The starting design is a 65-residue minibinder that lays three helices and nearby loops against its target, an HTH merR-type domain-containing protein from Bacillota. Every structure and outcome here is computed; none is measured.

Target: MANQQTSQRYSISHFAQLVGLSIDTLRYYEKEGLITPARNQQNQRVYTEKDRNWLAFILRLKQTGMPINEIKIYTKLRYQGEETVHERLELLYHQQEALEKQRQEIDDHLLFLAEKIKIYKKMIDME

Starting design: NVMTLDEARALRRAMTEDEFIQFIYAYSEAVYDSGVFGDDDEWDAMVEAILEATGLTLEEFAANQ

Co-folded model of the target and the binder:
Amino acid sequence: MANQQTSQRYSISHFAQLVGLSIDTLRYYEKEGLITPARNQQNQRVYTEKDRNWLAFILRLKQTGMPINEIKIYTKLRYQGEETVHERLELLYHQQEALEKQRQEIDDHLLFLAEKIKIYKKMIDME
Amino acid sequence: NVMTLDEARALRRAMTEDEFIQFIYAYSEAVYDSGVFGDDDEWDAMVEAILEATGLTLEEFAANQ
Repeated sequence: MANQQTSQRYSISHFAQLVGLSIDTLRYYEKEGLITPARNQQNQRVYTEKDRNWLAFILRLKQTGMPINEIKIYTKLRYQGEETVHERLELLYHQQEALEKQRQEIDDHLLFLAEKIKIYKKMIDME
Repeated sequence: NVMTLDEARALRRAMTEDEFIQFIYAYSEAVYDSGVFGDDDEWDAMVEAILEATGLTLEEFAANQ
């Protein structure tokens, strides 16, 4: 089973089904340089488990709110090999910092609401 | 059968943009699976022609995924 999984090859149609995207979305990602499948002798796209793992990773980056242009830069750096690990790490730090700022803003909003709620609860209790 | 561009334009006019996009997702997959195009560049060209004829970009089309 594990050997079949590591050697598994998918058409774009099967790969789309596997990852829950349309064929057309996969074409868009390829055109944008986010994923680059091989082609067989019939000039048909062939995806592998490595492509599946890579797509899962960039979709998770996208879910964090990372702009697509930064994901494209990350992808280019990834293809250049291990010499770009520091640059890729800096992109991840940048997104982490952005999320941390968003989290602090949400926490500030919650503190404001908690104080207002406390005041209104006191008013109700005085009734 | 692969629909003509005139048929694609008529469908675009007959439904909302969201309905059309969902229809073309299903249509393009069905055409791909039929094997009528043995070459993915030929299939790509068919989809691009439909999008162009109906006023959609691949980016807009993909954004509704």

Binder helix 2 sits by target I12, S13 and I23. Helix 3 and the preceding loop present acidic side chains to target R27, R39 and R45, while helix 4 covers target D24 and Y28. Each candidate mutates the best binder so far, called the baseline.

Is F61->P predicted to bind more tightly or more loosely than the baseline? Neither; the two are about level. In helix 4, phenylalanine rests against target D24, whereas proline meets target T25. Binder E60 gains a salt bridge to target K62, which may help offset lost packing nearby.

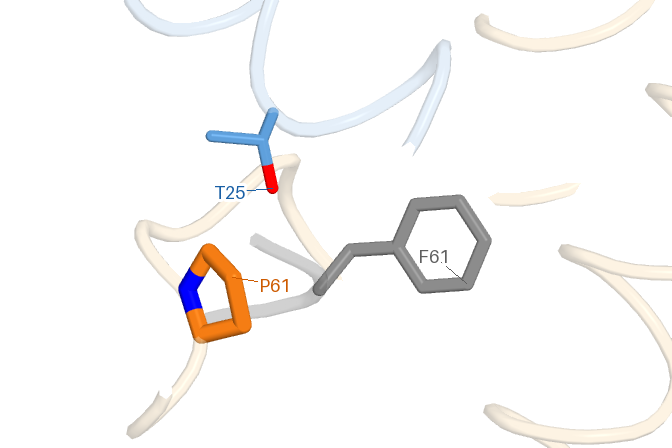
F61->P beside target T25, with the old side chain gray, the new one orange and target residues blue. Each close-up shows one of several predicted models, with close polar atoms joined by dashes; some don't hold up in repeat predictions, and the text doesn't count them.

Does pairing D40->H with D44->N improve predicted binding, or is it a liability? It is a severe liability. Both helix 3 aspartates form salt bridges with target R45, and binder D44 also pairs with target R27. The candidate cannot be placed reliably. Removing two negative charges beside arginines is a plausible cause, though neither mutation can be singled out.

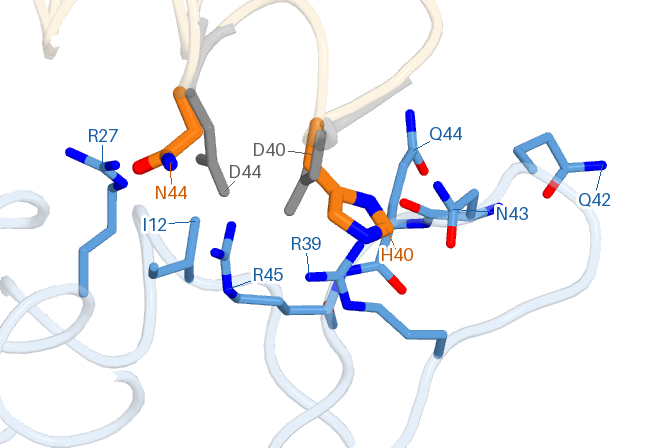
D40->H and D44->N, overlaid on the baseline pose near target R27, N43 and R45.

Is the binder improved by Q65->L? It appears not; predicted binding hardly changes. The terminal glutamine touches target L21 and T25 and hydrogen-bonds to the backbone of target S22. Leucine instead lies against target Y28, Y29 and K62, apparently an even trade.

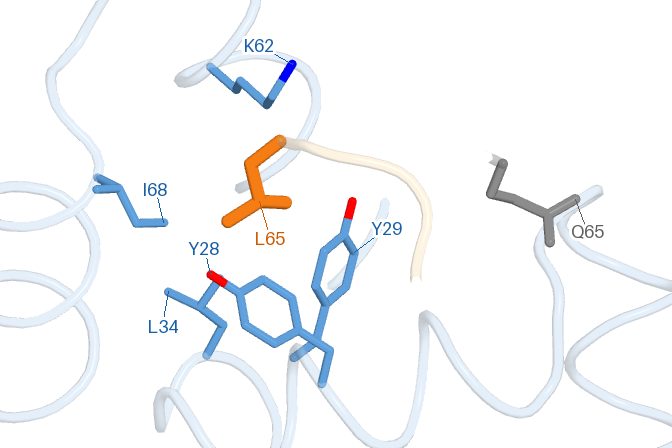
Q65->L with target Y28, Y29 and K62.

Is E48->D favourable or unfavourable for predicted binding? Strongly favourable, and it enters the baseline. Both acids form a salt bridge from helix 3 to target R27, so the contacts alone do not explain the gain. Aspartate is one carbon shorter and may hold that pairing with less flexibility to give up.

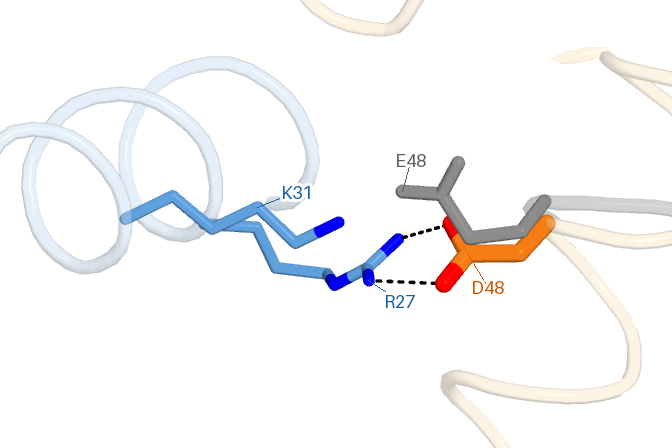
E48->D with target R27 and K31.

Would you keep or drop a candidate carrying F61->Y and A62->L? Drop it; predicted binding suffers badly. In helix 4, tyrosine adds a hydrogen bond to target D24, and leucine spreads across target D24, T25 and Y28. Yet binder Y25 leaves target S22, and binder L58 leaves target D24 and R27. The combined bulk may displace neighbouring contacts.

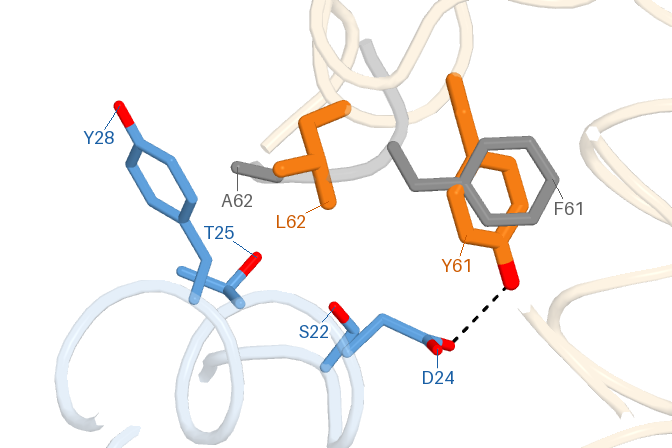
F61->Y and A62->L with target S22, D24, T25 and Y28.

Relative to the baseline, is Y25->R expected to give a tighter or a looser binder? Tighter, and the mutation is carried forward. This helix 2 position exchanges packing against target S22 for a salt bridge with target D24. The opposite charges may help, as may simply removing the aromatic ring.

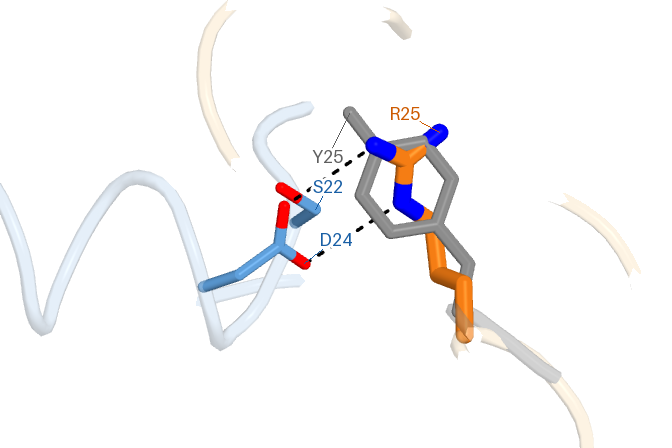
Y25->R with target S22 and D24.

Do Y32->I and Q65->L together help or hinder modelled binding? They hinder it greatly. The helix 2 tyrosine covers target I12 and S13, while isoleucine only grazes target I12 and I23. At the binder's end, a hydrogen bond to target T25 gives way to packing against target Y28 and Y29. Since Q65->L alone is neutral on an earlier baseline, suspicion falls on the lost ring, although Y32->I is not tested separately.

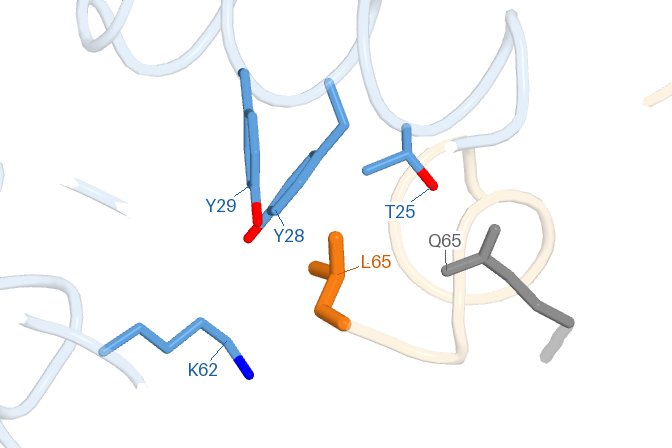
Q65->L with target T25, Y28, Y29 and K62.

Does I24->L make a better binder? Apparently not; computed binding stays about the same. Neither side chain makes lasting contact with the target from this helix 2 position, so exchanging similar hydrophobic residues probably matters little.

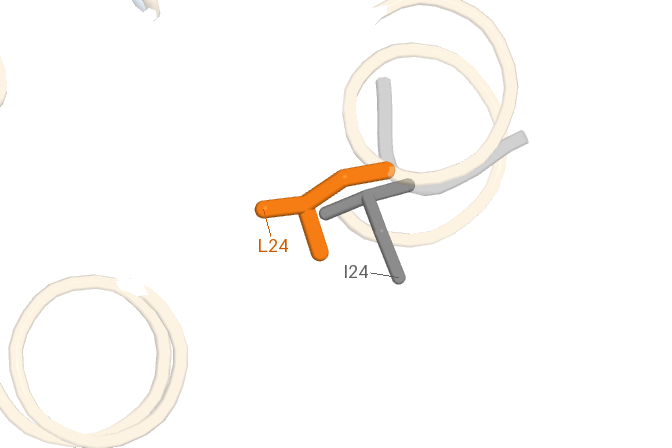
I24->L, with no target residue close enough to draw.

Does the prediction count W43->E as favourable or unfavourable? Neither; it looks neutral. The helix 3 tryptophan lies against target I23 and R27, while glutamate finds no steady partner. Binder R25 loses its salt bridge to target D24, but binder S28 gains a hydrogen bond there and binder Y32 reaches target I23. The large ring seems dispensable, perhaps because its neighbours compensate.

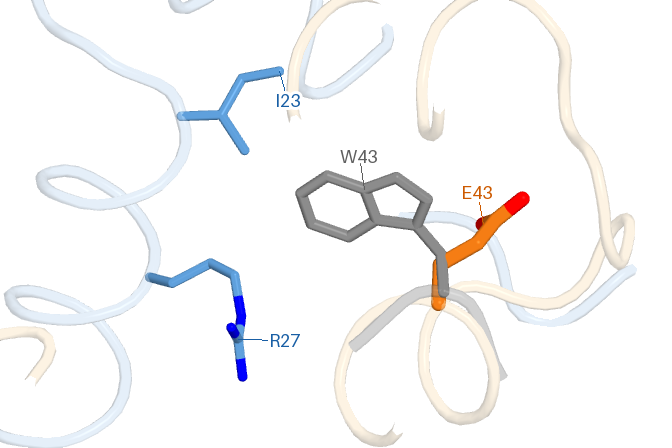
W43->E with target I23 and R27.

Should D40->W be kept or dropped? Dropped; predicted binding falls steeply. At the start of helix 3, aspartate pairs backbone to backbone with target N43, touches target Q44, and engages both the backbone and the charge of target R45. With tryptophan, no dependable pose emerges. A bulky, uncharged ring probably cannot serve this closely fitted polar site.

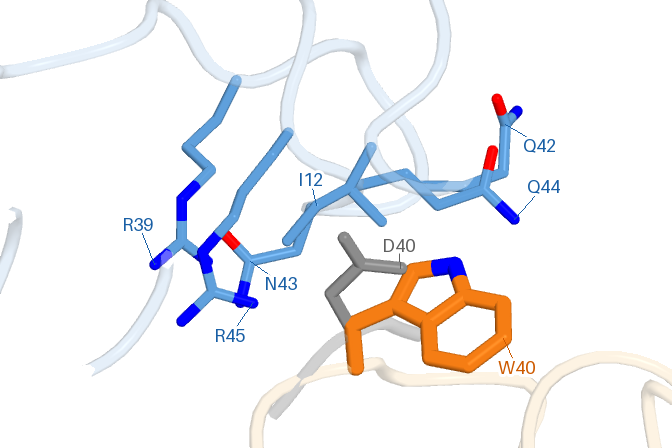
D40->W with target R39, N43, Q44 and R45.

Does G38->D tighten or loosen the modelled complex? Neither; predicted affinity roughly matches the baseline. This loop residue hydrogen-bonds to target Q44 through its backbone both before and after, which may be why the added side chain makes little difference.

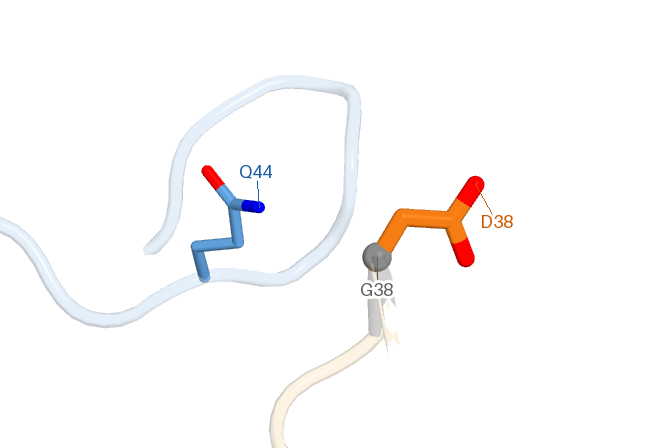
G38->D with target Q44.

Is A62->L on its own an asset or a liability for predicted binding? A major liability. Alanine tucks against target T25 and Y28, with backbone hydrogen bonds to target D24 and T25. Leucine touches all three but loses those bonds, and binder R25 and L58 both let go of target D24. Helix 4 seems to need a small residue here to sit close, which could also account for the earlier result alongside F61->Y.

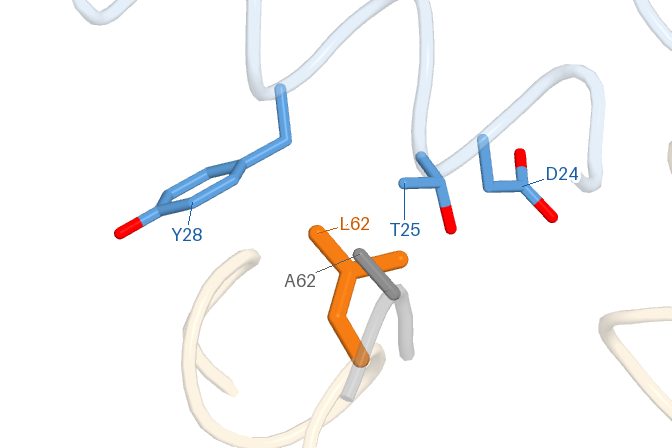
A62->L with target D24, T25 and Y28.

Is the binder improved by L58->T? It appears not; predicted binding worsens. From helix 4, leucine spans target D24, R27, Y28 and K31. Threonine retains only the last two, adding a hydrogen bond to target K31, with which binder D48 also forms a salt bridge. These polar gains seem not to repay the lost hydrophobic coverage.

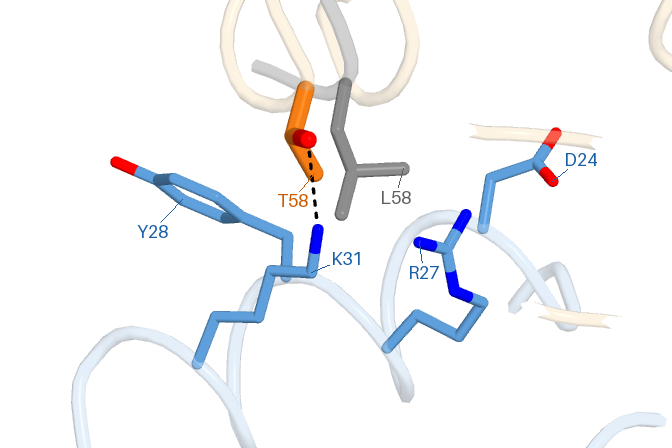
L58->T with target D24, R27, Y28 and K31.

Are W43->F and F61->V jointly favourable or unfavourable for computed binding? Favourable, and both join the baseline. Phenylalanine keeps tryptophan's contact with target I23 but gives up target R27, while valine still rests on target D24. Binder S28 gains a hydrogen bond to that aspartate as binder R25 loses its salt bridge, and binder Y32 picks up target I23. Smaller side chains may let the helices settle better, but the credit cannot be divided.

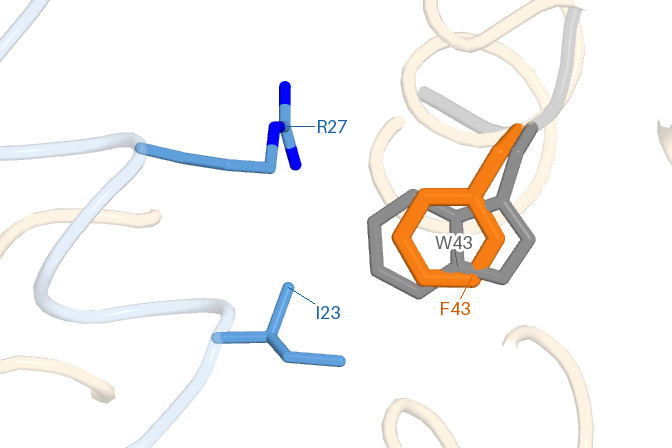
W43->F with target I23 and R27.

Would you keep R25->S or drop it? Either would do; predicted binding barely shifts, so arginine stays. In this baseline it simply leans on target S22, while serine just brushes target S22 and D24. This suggests that the earlier gain here may owe more to removing tyrosine than to adding charge.

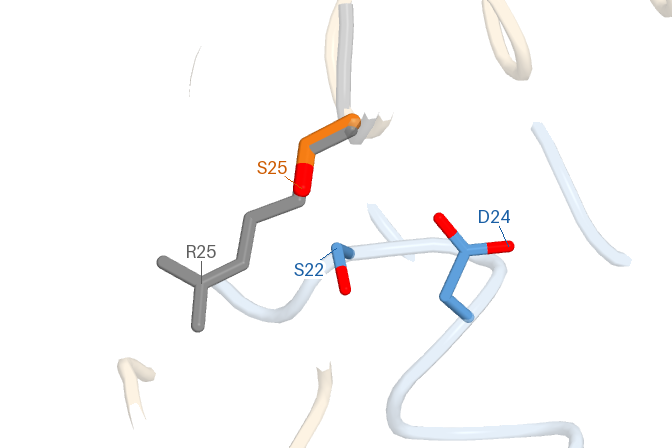
R25->S with target S22 and D24.

Is the D41->E candidate a tighter or a looser binder than the baseline? Neither; expected affinity is similar. The helix 3 aspartate makes a salt bridge with target R39 and a hydrogen bond with target N43, whereas the longer glutamate scarcely meets either. These contacts may be exposed to water and worth little.

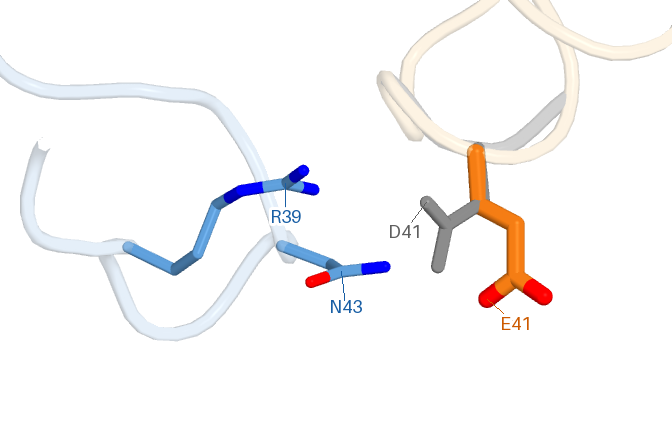
D41->E with target R39 and N43.

Does D40->L improve predicted binding, or does it carry a cost? It carries a heavy cost. Leucine still lies against target N43, Q44 and R45, but without aspartate's hydrogen bonds and salt bridge. Binder G38, D39 and D41 also lose contacts. Together with the other replacements here, this suggests that the small acid anchors the whole segment.

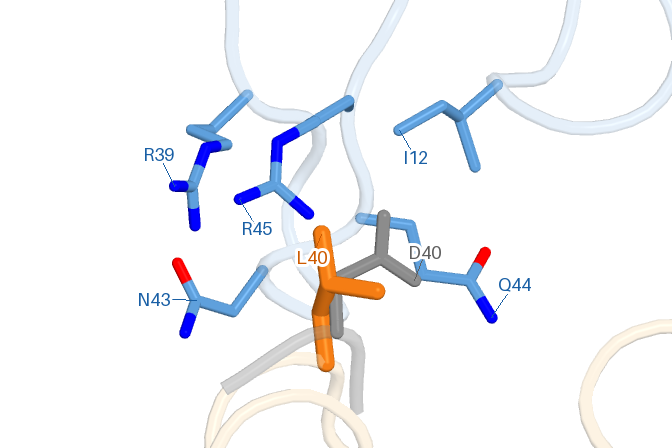
D40->L with target R39, N43, Q44 and R45.

Is the binder any better with E29->Y? It appears not; modelled binding is about unchanged. In helix 2, glutamate hydrogen-bonds to target Q17. Tyrosine covers target S13, A16, Q17 and I23 and bonds to the backbone of target L21. The contacts do not explain why this wider footprint brings no gain.

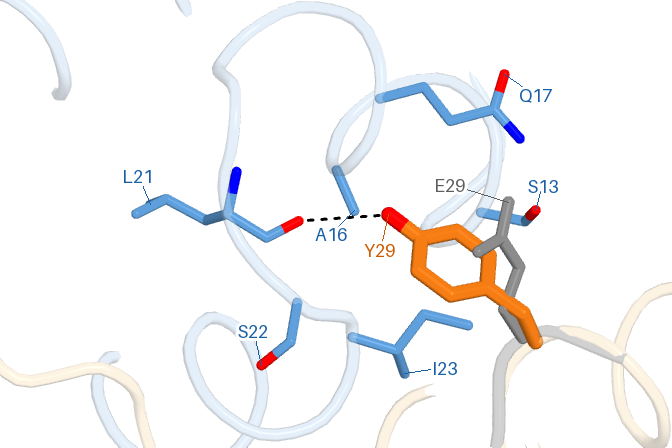
E29->Y with target S13, A16, Q17, L21 and I23.

The best design overall is the W43->F and F61->V candidate, which also carries E48->D and Y25->R. It is predicted to bind far better than the start, with a confidently modelled interface.

Final design: NVMTLDEARALRRAMTEDEFIQFIRAYSEAVYDSGVFGDDDEFDAMVDAILEATGLTLEEVAANQ

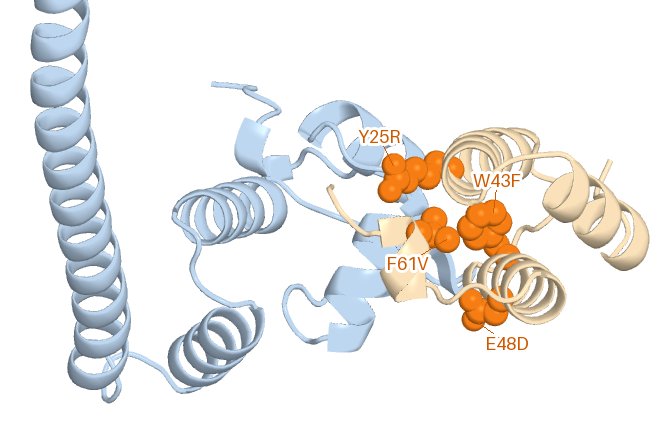
The final complex, with the target pale blue, the binder pale orange and side chains that differ from the start as orange spheres.

Against this target, the predictions favour short acidic side chains along binder helix 3: D40 fitted against target N43, Q44 and R45, and D48 paired with target R27. Binder D44 bridges both arginines, though its separate worth is untested. In helix 4 they favour the hydrophobic reach of binder L58 and a small residue, A62, close to target T25 and Y28. The ring of binder Y32 probably matters over target I12 and S13, and the smaller hydrophobic pair of binder F43 and V61 is preferred to the original. At binder position 25, arginine beats tyrosine, and serine does about as well as arginine.

Binder positions 24, 29, 38, 41 and 65 tolerate the single mutations tried. The predictions argue against bulky or uncharged residues at binder position 40, extra bulk at 62 and a short polar residue at 58, even where the replacement makes new contacts of its own.